Side-chain edits in a helical minibinder against arvicolin

The chosen site on arvicolin, a protein of the water vole Arvicola amphibius, posed a mixed chemical problem. Its strands and loops place charged and polar groups beside aliphatic and aromatic ones, so a binder had to cover nonpolar surface without stranding hydrogen-bonding groups. All structures and binding effects here were computed rather than measured, and may be mistaken.

Target sequence: MVKFLLLALALGLAHAQAELEGKWVTVAIAADNVNKIEDGEPLRLFLRELTCAEACDRLELTFYIKAHGQCRKTKVVGNRQDDGKYYADYVGENTFGPLYVTPDFTIFGNHNVDKNGRTSNMIYVYGKGQPLTPEQYEKIEEFAKAQNIPTENIQDVLATDICPK

Starting 77-residue minibinder: ERERRRREYEARAAEAFGGDPQLLKDFFESLDQLLAVIAHSDDPLAGARGPEDLTPEQYADLVRLIKESFRRKRAAQ

This is the structural model for those sequences.
């Protein structure tokens, strides 16, 4: 029994990693502090790829930001902590992780503390380049509410991604 | 040498923004944030620990970039 349970857990972890990795684009972002996700802000990121290293103990995010009118390709590594969330030092301190994962639709949560100590809760919605369906939008609202983010703060950002694919 | 370059660059910024205290504050905050972001990119400037590590040409380019960005933000409002 224990042998089969350990095997099932190992297969489950491999499937979760496989679903998370790959090419993604940012479809929507929501934040309680909307200033942090306005046009030109470094936390308004346009994702391109998620890559696991060391059995996903390190999660590499490759993305663009639009800084002062220029697209800048950026790579940030999140390091998995004891509670399973990732930590990264990027424009402050970030604690983040997946909240909802499917092969073509993923929601991440993030808690940012900037250099002045101001905190922001946000969710990032990643997809494969398709517009949101109504069902997907309802899921986003569910997670925004769970994170105490006003649902009116959800921004559809897919069409604003002018950076190289 | 770093302190001399810091003072020189501060004077250049003051001239570029007409000595406006709020614009200067906004500029230095934007510059600090931009360098922090660049540290995560494959940009030649990724090694800069602060403005003092920039050549005069690099500094002037960033002043121009940020100033134009401020102008565009005001025009869009």
């Amino acid at each position: 029994m224990v042998k089969f349970l350990l095997l099932a857990l190992a297969l489950g972890l491999a499937h979760a990693q496989a679903e998370l990795e790959g090419k993604w684009v940012t479809v929507a972002i929501a934040a309680d502090n909307v200033n942090k996700i306005e046009d030109g802000e470094p936390l308004r990121l346009f994702l391109r790829e998620l890559t696991c290293a060391e059995a996903c103990d390190r999660l590499e995010l490759t993305f663009y930001i639009k800084a002062h009118g220029q697209c800048r390709k950026t790579k940030v590594v999140g390091n998995r902590q004891d509670d399973g969330k990732y930590y990264a030092d990027y424009v402050g301190e970030n604690t983040f992780g997946p909240l909802y994962v499917t092969p073509d639709f993923t929601i991440f949560g993030n808690h940012n503390v900037d250099k002045n100590g101001r905190t922001s809760n946000m969710i990032y919605v990643y997809g494969k380049g398709q517009p949101l369906t109504p069902e997907q939008y309802e899921k986003i609202e569910e997670f925004a509410k769970a994170q105490n983010i006003p649902t009116e703060n959800i921004q559809d950002v897919l069409a604003t991604d002018i950076c190289p694919k | 040498e770093r302190e001399r370059r810091r003072r020189e660059y501060e004077a250049r910024a003051a001239e570029a923004f007409g000595g406006d205290p709020q614009l200067l504050k906004d500029f230095f905050e934007s510059l600090d944030q931009l360098l922090a972001v660049i540290a995560h990119s494959d940009d030649p400037l990724a090694g800069a620990r602060g403005p003092e590590d920039l050549t005069p040409e690099q500094y002037a380019d960033l002043v121009r970039l940020i100033k134009e960005s401020f102008r565009r933000k005001r025009a869009a409002q």

The binder met the target through helix 2, the following loop and helix 3. Residues below belong to the binder unless assigned to the target. Each candidate was built from the current lead, initially the starting design, and compared with it. Edits were carried forward only where stated.

Candidate 1 was R12M+H40A. R12, in helix 1, had no stable target contact. H40, in helix 2, touched target T74, V76 and Y90 and hydrogen-bonded to the backbones of target K75 and D89. The pair was predicted to hurt binding. M12 also made no lasting contact, while A40 kept only the K75 backbone bond and the Y90 contact. A methyl group probably covered too little of the surface that the imidazole had reached.

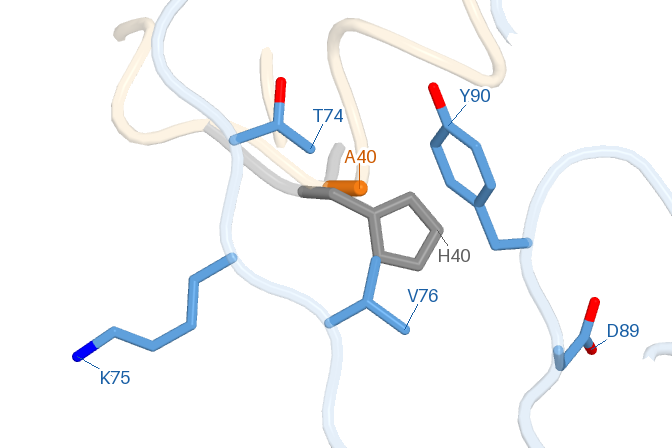
H40A beside target T74, K75, V76, D89 and Y90, with the old side chain gray, the new one orange and target residues blue. Throughout, dashed lines are the polar contacts of just the one model drawn; the description keeps to bonds found in a majority of the models.

Candidate 2 was Q33V+I66V. Q33, in helix 2, rested against target P42, and I66, in helix 3, against target H68. The predicted outcome was a large loss of affinity. The variant could not be placed reliably on the target. Both edits shortened a side chain, possibly loosening both helices at once.

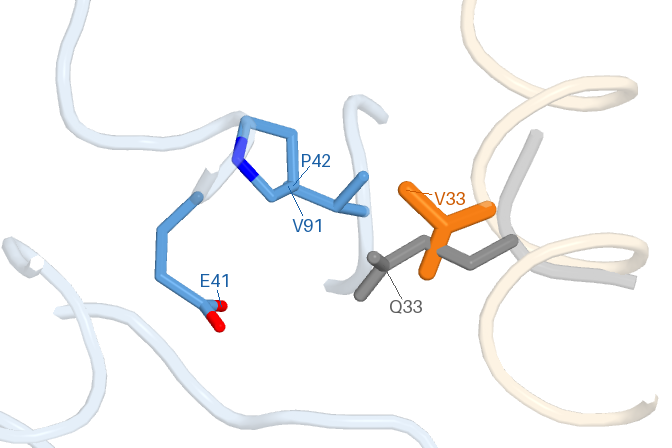
Q33V near target E41, P42 and V91.

Candidate 3 was V37I+L65E. V37, in helix 2, contacted target P42 and I65, while L65, in helix 3, contacted target H68 and Q70. Against the current lead, the variant lost heavily on predicted affinity. Its binding mode was uncertain. Isoleucine may have crowded the valine's site, or glutamate may have been costly to desolvate.

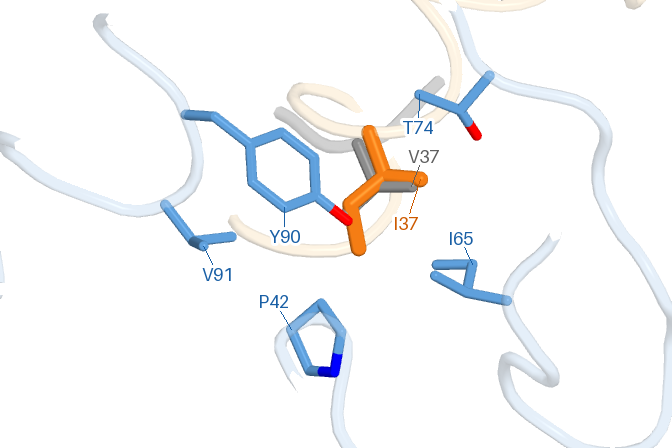
V37I with target P42, I65, T74, Y90 and V91.

Candidate 4 was H40N+S41Q. H40 bonded to the backbones of target K75 and D89 and touched target T74, V76 and Y90, whereas the loop residue S41 only grazed target K73. Taken as a pair, the edits appeared to favor binding in the model, and the variant became the current lead. N40 kept just the K75 bond and V76 contact, but Q41 lay against target R72 and T74 and hydrogen-bonded to both. V37 also reached target Y90. Glutamine's longer reach plausibly outweighed the losses at position 40, although neither edit was tested alone.

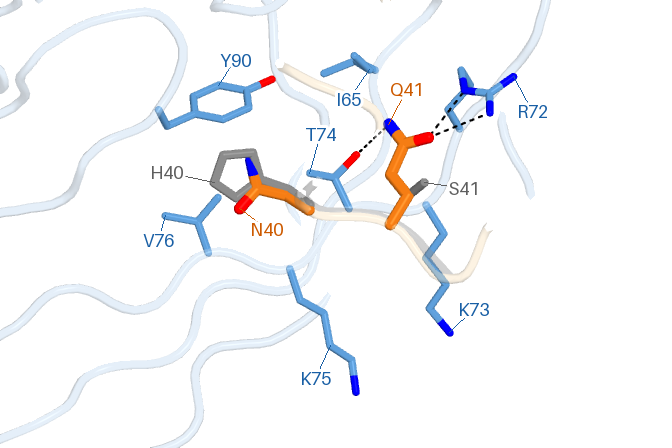
H40N+S41Q alongside target I65, R72 to V76, and Y90.

Candidate 5 was L65M+I66V. Both original residues leaned on target H68, and L65 also on target Q70. Together the edits were predicted to hurt binding severely. No dependable complex emerged. The side chains remained nonpolar, suggesting that shape and reach mattered beside this histidine.

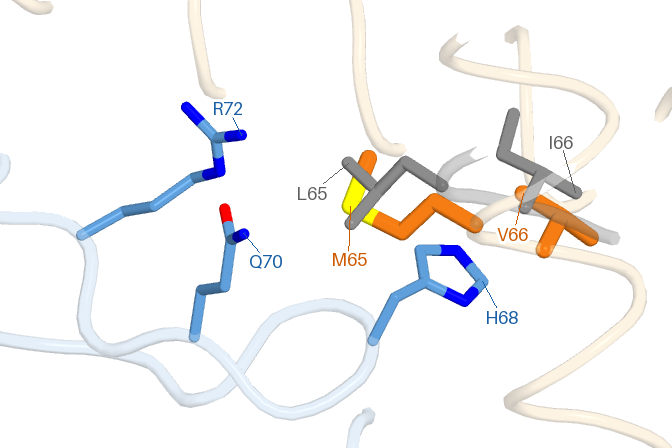
L65M+I66V next to target H68, Q70 and R72.

Candidate 6 was L34H+N40L. L34, in helix 2, touched target H68 and R72, while N40 touched target V76 and shared a backbone bond with target K75. The computed outcome was a steep fall in affinity. The binder's position was unresolved. Exchanging polar and nonpolar character at both positions may have mismatched either one with its surroundings.

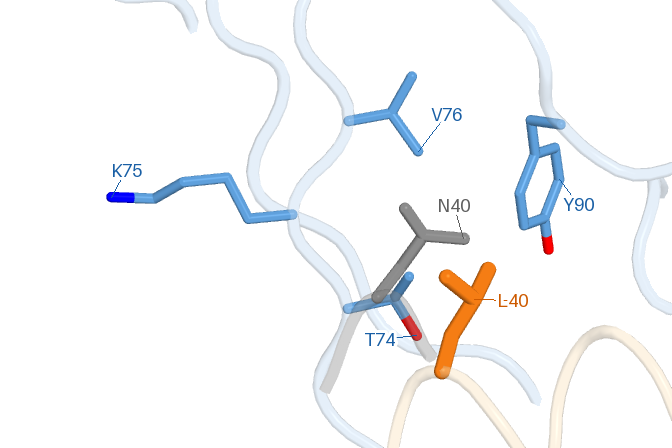
N40L with target T74, K75, V76 and Y90.

Candidate 7 was D32N+Q41E. D32, in helix 2, brushed target K115, and Q41 hydrogen-bonded to target R72 and T74. The variant fell far behind the current lead in predicted affinity. Neither new residue held a stable contact, and the pose shifted. The N40 bond to target K75 disappeared, as did the contacts of L34 with target H68 and V37 with target P42. Instead, V37 and A39 formed backbone hydrogen bonds to target T74, and N40 met target K73. Glutamate might seem suited to an arginine neighbor, but it lacks glutamine's hydrogen-bond donor, which may have mattered here.

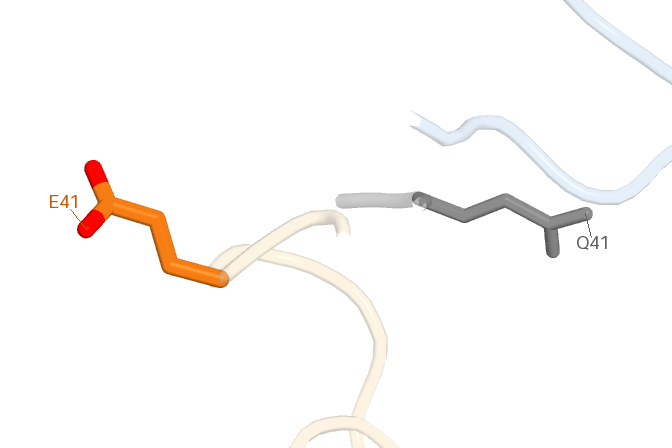
Q41E, with the earlier binder laid onto the new pose and no target residue near enough to draw.

Candidate 8 was L65T+S69Q. L65 touched target H68 and Q70, and S69, also in helix 3, hydrogen-bonded to that histidine. In the model, the pair appeared to disfavor binding strongly. No trustworthy pose was found. Threonine offers less nonpolar surface, and glutamine may have been too long to reproduce the serine's bond.

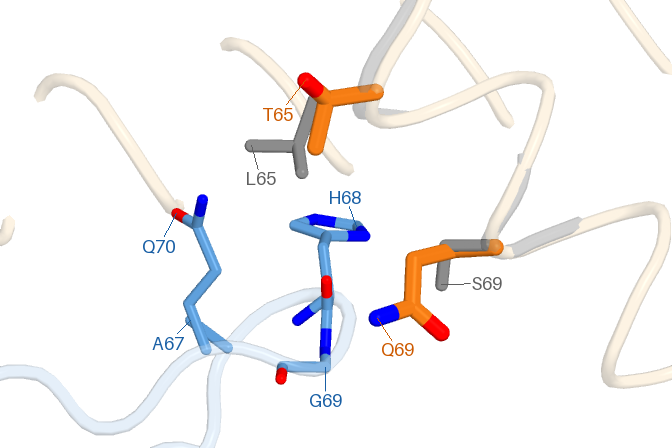
L65T+S69Q, superimposed on the earlier design's pose, with target A67, H68, G69 and Q70.

Candidate 9 was S30L+N40E. S30, in helix 2, lay at the fringe of target H68, and N40 engaged target K75 and V76. These edits were predicted to weaken binding greatly. The modelled placement was unreliable. A carboxylate near target D89 could have been repelled, although the added bulk at position 30 could also have contributed.

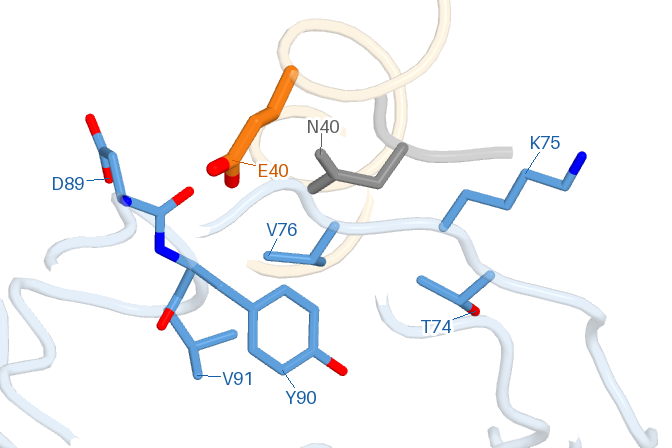
N40E, superimposed on the earlier design's pose, with target T74 to V76 and D89 to V91.

Candidate 10 was Q33V+N40R. Q33 contacted target P42, and N40 sat against target V76, backbone-bonded to target K75. The predicted result was a large drop in affinity. The complex was poorly defined. Arginine may have been too long for this site, but Q33V had also featured in candidate 2, so the cause remained open.

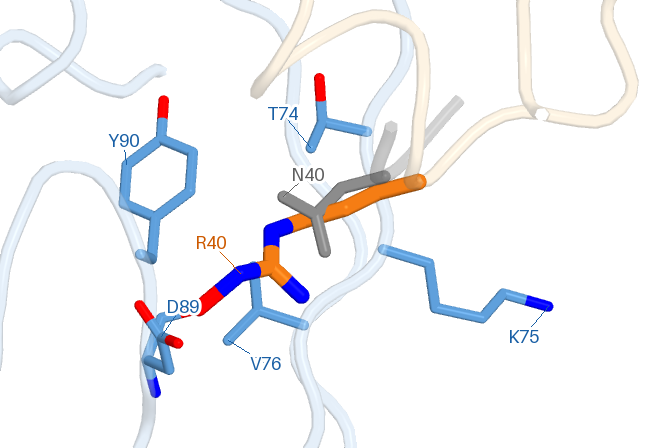
N40R near target T74, K75, V76, D89 and Y90.

Candidate 11 was N40H+I66M. N40 engaged target K75 and V76, and I66 touched target H68. Against the current lead, the variant won on predicted affinity and replaced it. The restored H40 kept both interactions and recovered the target Y90 contact and the bond to the target D89 backbone, now with Q41 present. M66 still touched target H68, though L34 no longer did. The ring's extra contacts offered a likely explanation, but the methionine's share was unknown.

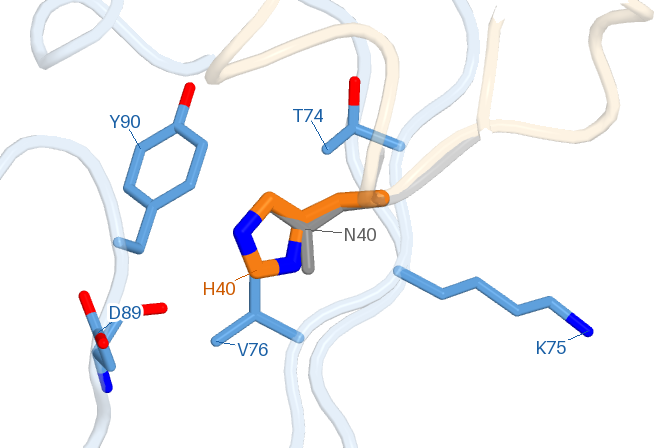
N40H among target T74, K75, V76, D89 and Y90.

Candidate 12 was Q33M+V37Q. Both original residues touched target P42, and V37 also met target I65. Taken together, the edits appeared highly unfavorable to predicted binding. No convincing arrangement was obtained. A longer, polar amide was probably a poor match for the proline and isoleucine, although the effect of Q33M could not be separated.

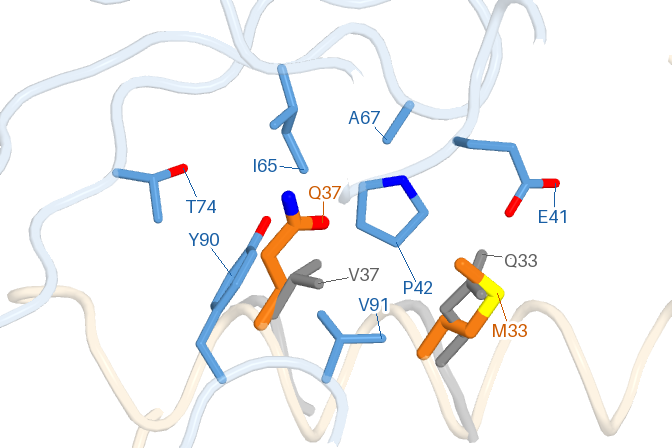
Q33M+V37Q, superimposed on the earlier design's pose, with target residues including P42, I65 and Y90.

Candidate 13 was I38L+Q41S. I38, in helix 2, lay along target R72, and Q41 bonded to target R72 and T74. The pair was predicted to hurt binding substantially. L38 retained the arginine contact, but S41 merely skimmed target K73. H40 gained contact with target T74, while a salt bridge that D32 made with target K115 in the lead was lost. Serine was presumably too short to replace the glutamine's bonds, consistent with candidate 4.

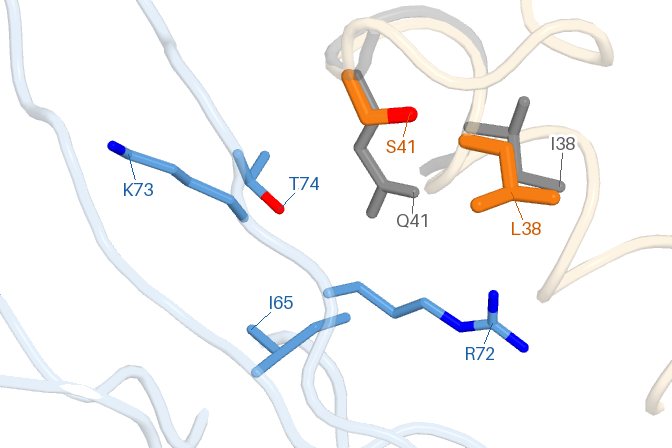
I38L+Q41S beside target I65, R72, K73 and T74.

Candidate 14 was V37Y+H40T. V37 touched target P42 and I65, while H40 touched target V76 and Y90 and bonded to the backbones of target K75 and D89. The computed outcome was a major loss of affinity. The binding geometry could not be established. Tyrosine may have overfilled one site while threonine underfilled the other.

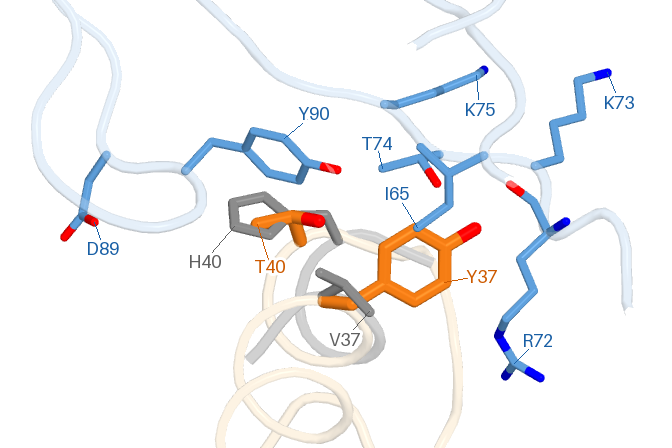
V37Y+H40T, superimposed on the earlier design's pose, with target residues including I65, T74, K75 and Y90.

Candidate 15 was S30Y+V37W. S30 scarcely reached target H68, and V37 sat against target P42 and I65. The variant trailed the current lead widely in predicted affinity. Its orientation was indeterminate. Two large rings may have held helix 2 away from the target.

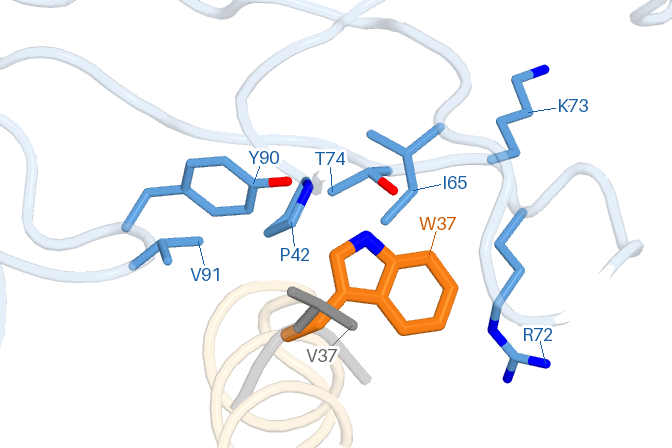
V37W with target residues including P42, I65, T74 and Y90.

Candidate 16 was I38V+Q41M. Both original residues contacted target R72, and Q41 hydrogen-bonded to it and to target T74. As a pair, the edits appeared to disfavor binding sharply in the model. No credible pose resulted. Methionine approximates glutamine's length but lacks its amide, and valine may have covered less of the arginine.

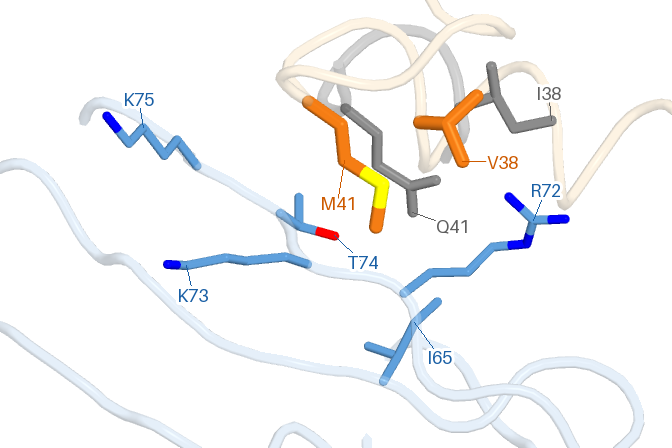
I38V+Q41M near target I65 and R72 to K75.

The best design overall was candidate 11, which differed from the start by S41Q+I66M. Its predicted binding was far better than the start's, and its interface was modelled with confidence.

Final sequence: ERERRRREYEARAAEAFGGDPQLLKDFFESLDQLLAVIAHQDDPLAGARGPEDLTPEQYADLVRLMKESFRRKRAAQ

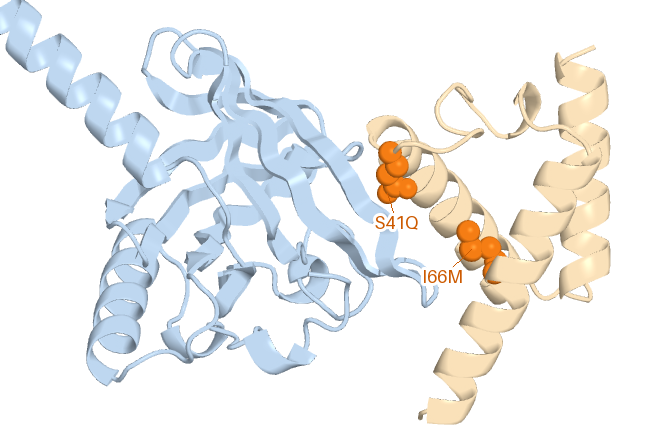
The final complex, with the target pale blue, the binder pale orange and side chains differing from the start as orange spheres.

Along the target's strands, the predictions favored histidine at position 40, backbone-bonded to target K75 and reaching target V76, D89 and Y90, and a long neutral amide at 41, bonding to target R72 and T74. I38 and D43 supported that arginine through nonpolar contact and a salt bridge, while D32 paired with target K115. Q33 and a compact, nonpolar V37 covered target P42, the valine also meeting target I65. Around target H68, the favored set was nonpolar L65 and M66, a small hydrogen-bonding S69, and binder R72 bonding to the histidine's backbone.

The predictions argued against larger or polar residues at 37, charged or aliphatic residues at 40, loss of the amide at 41, added bulk at 30, and shortening or polarizing the side chains around target H68. Because every edit was tested in a pair, these preferences for individual positions remained inferences.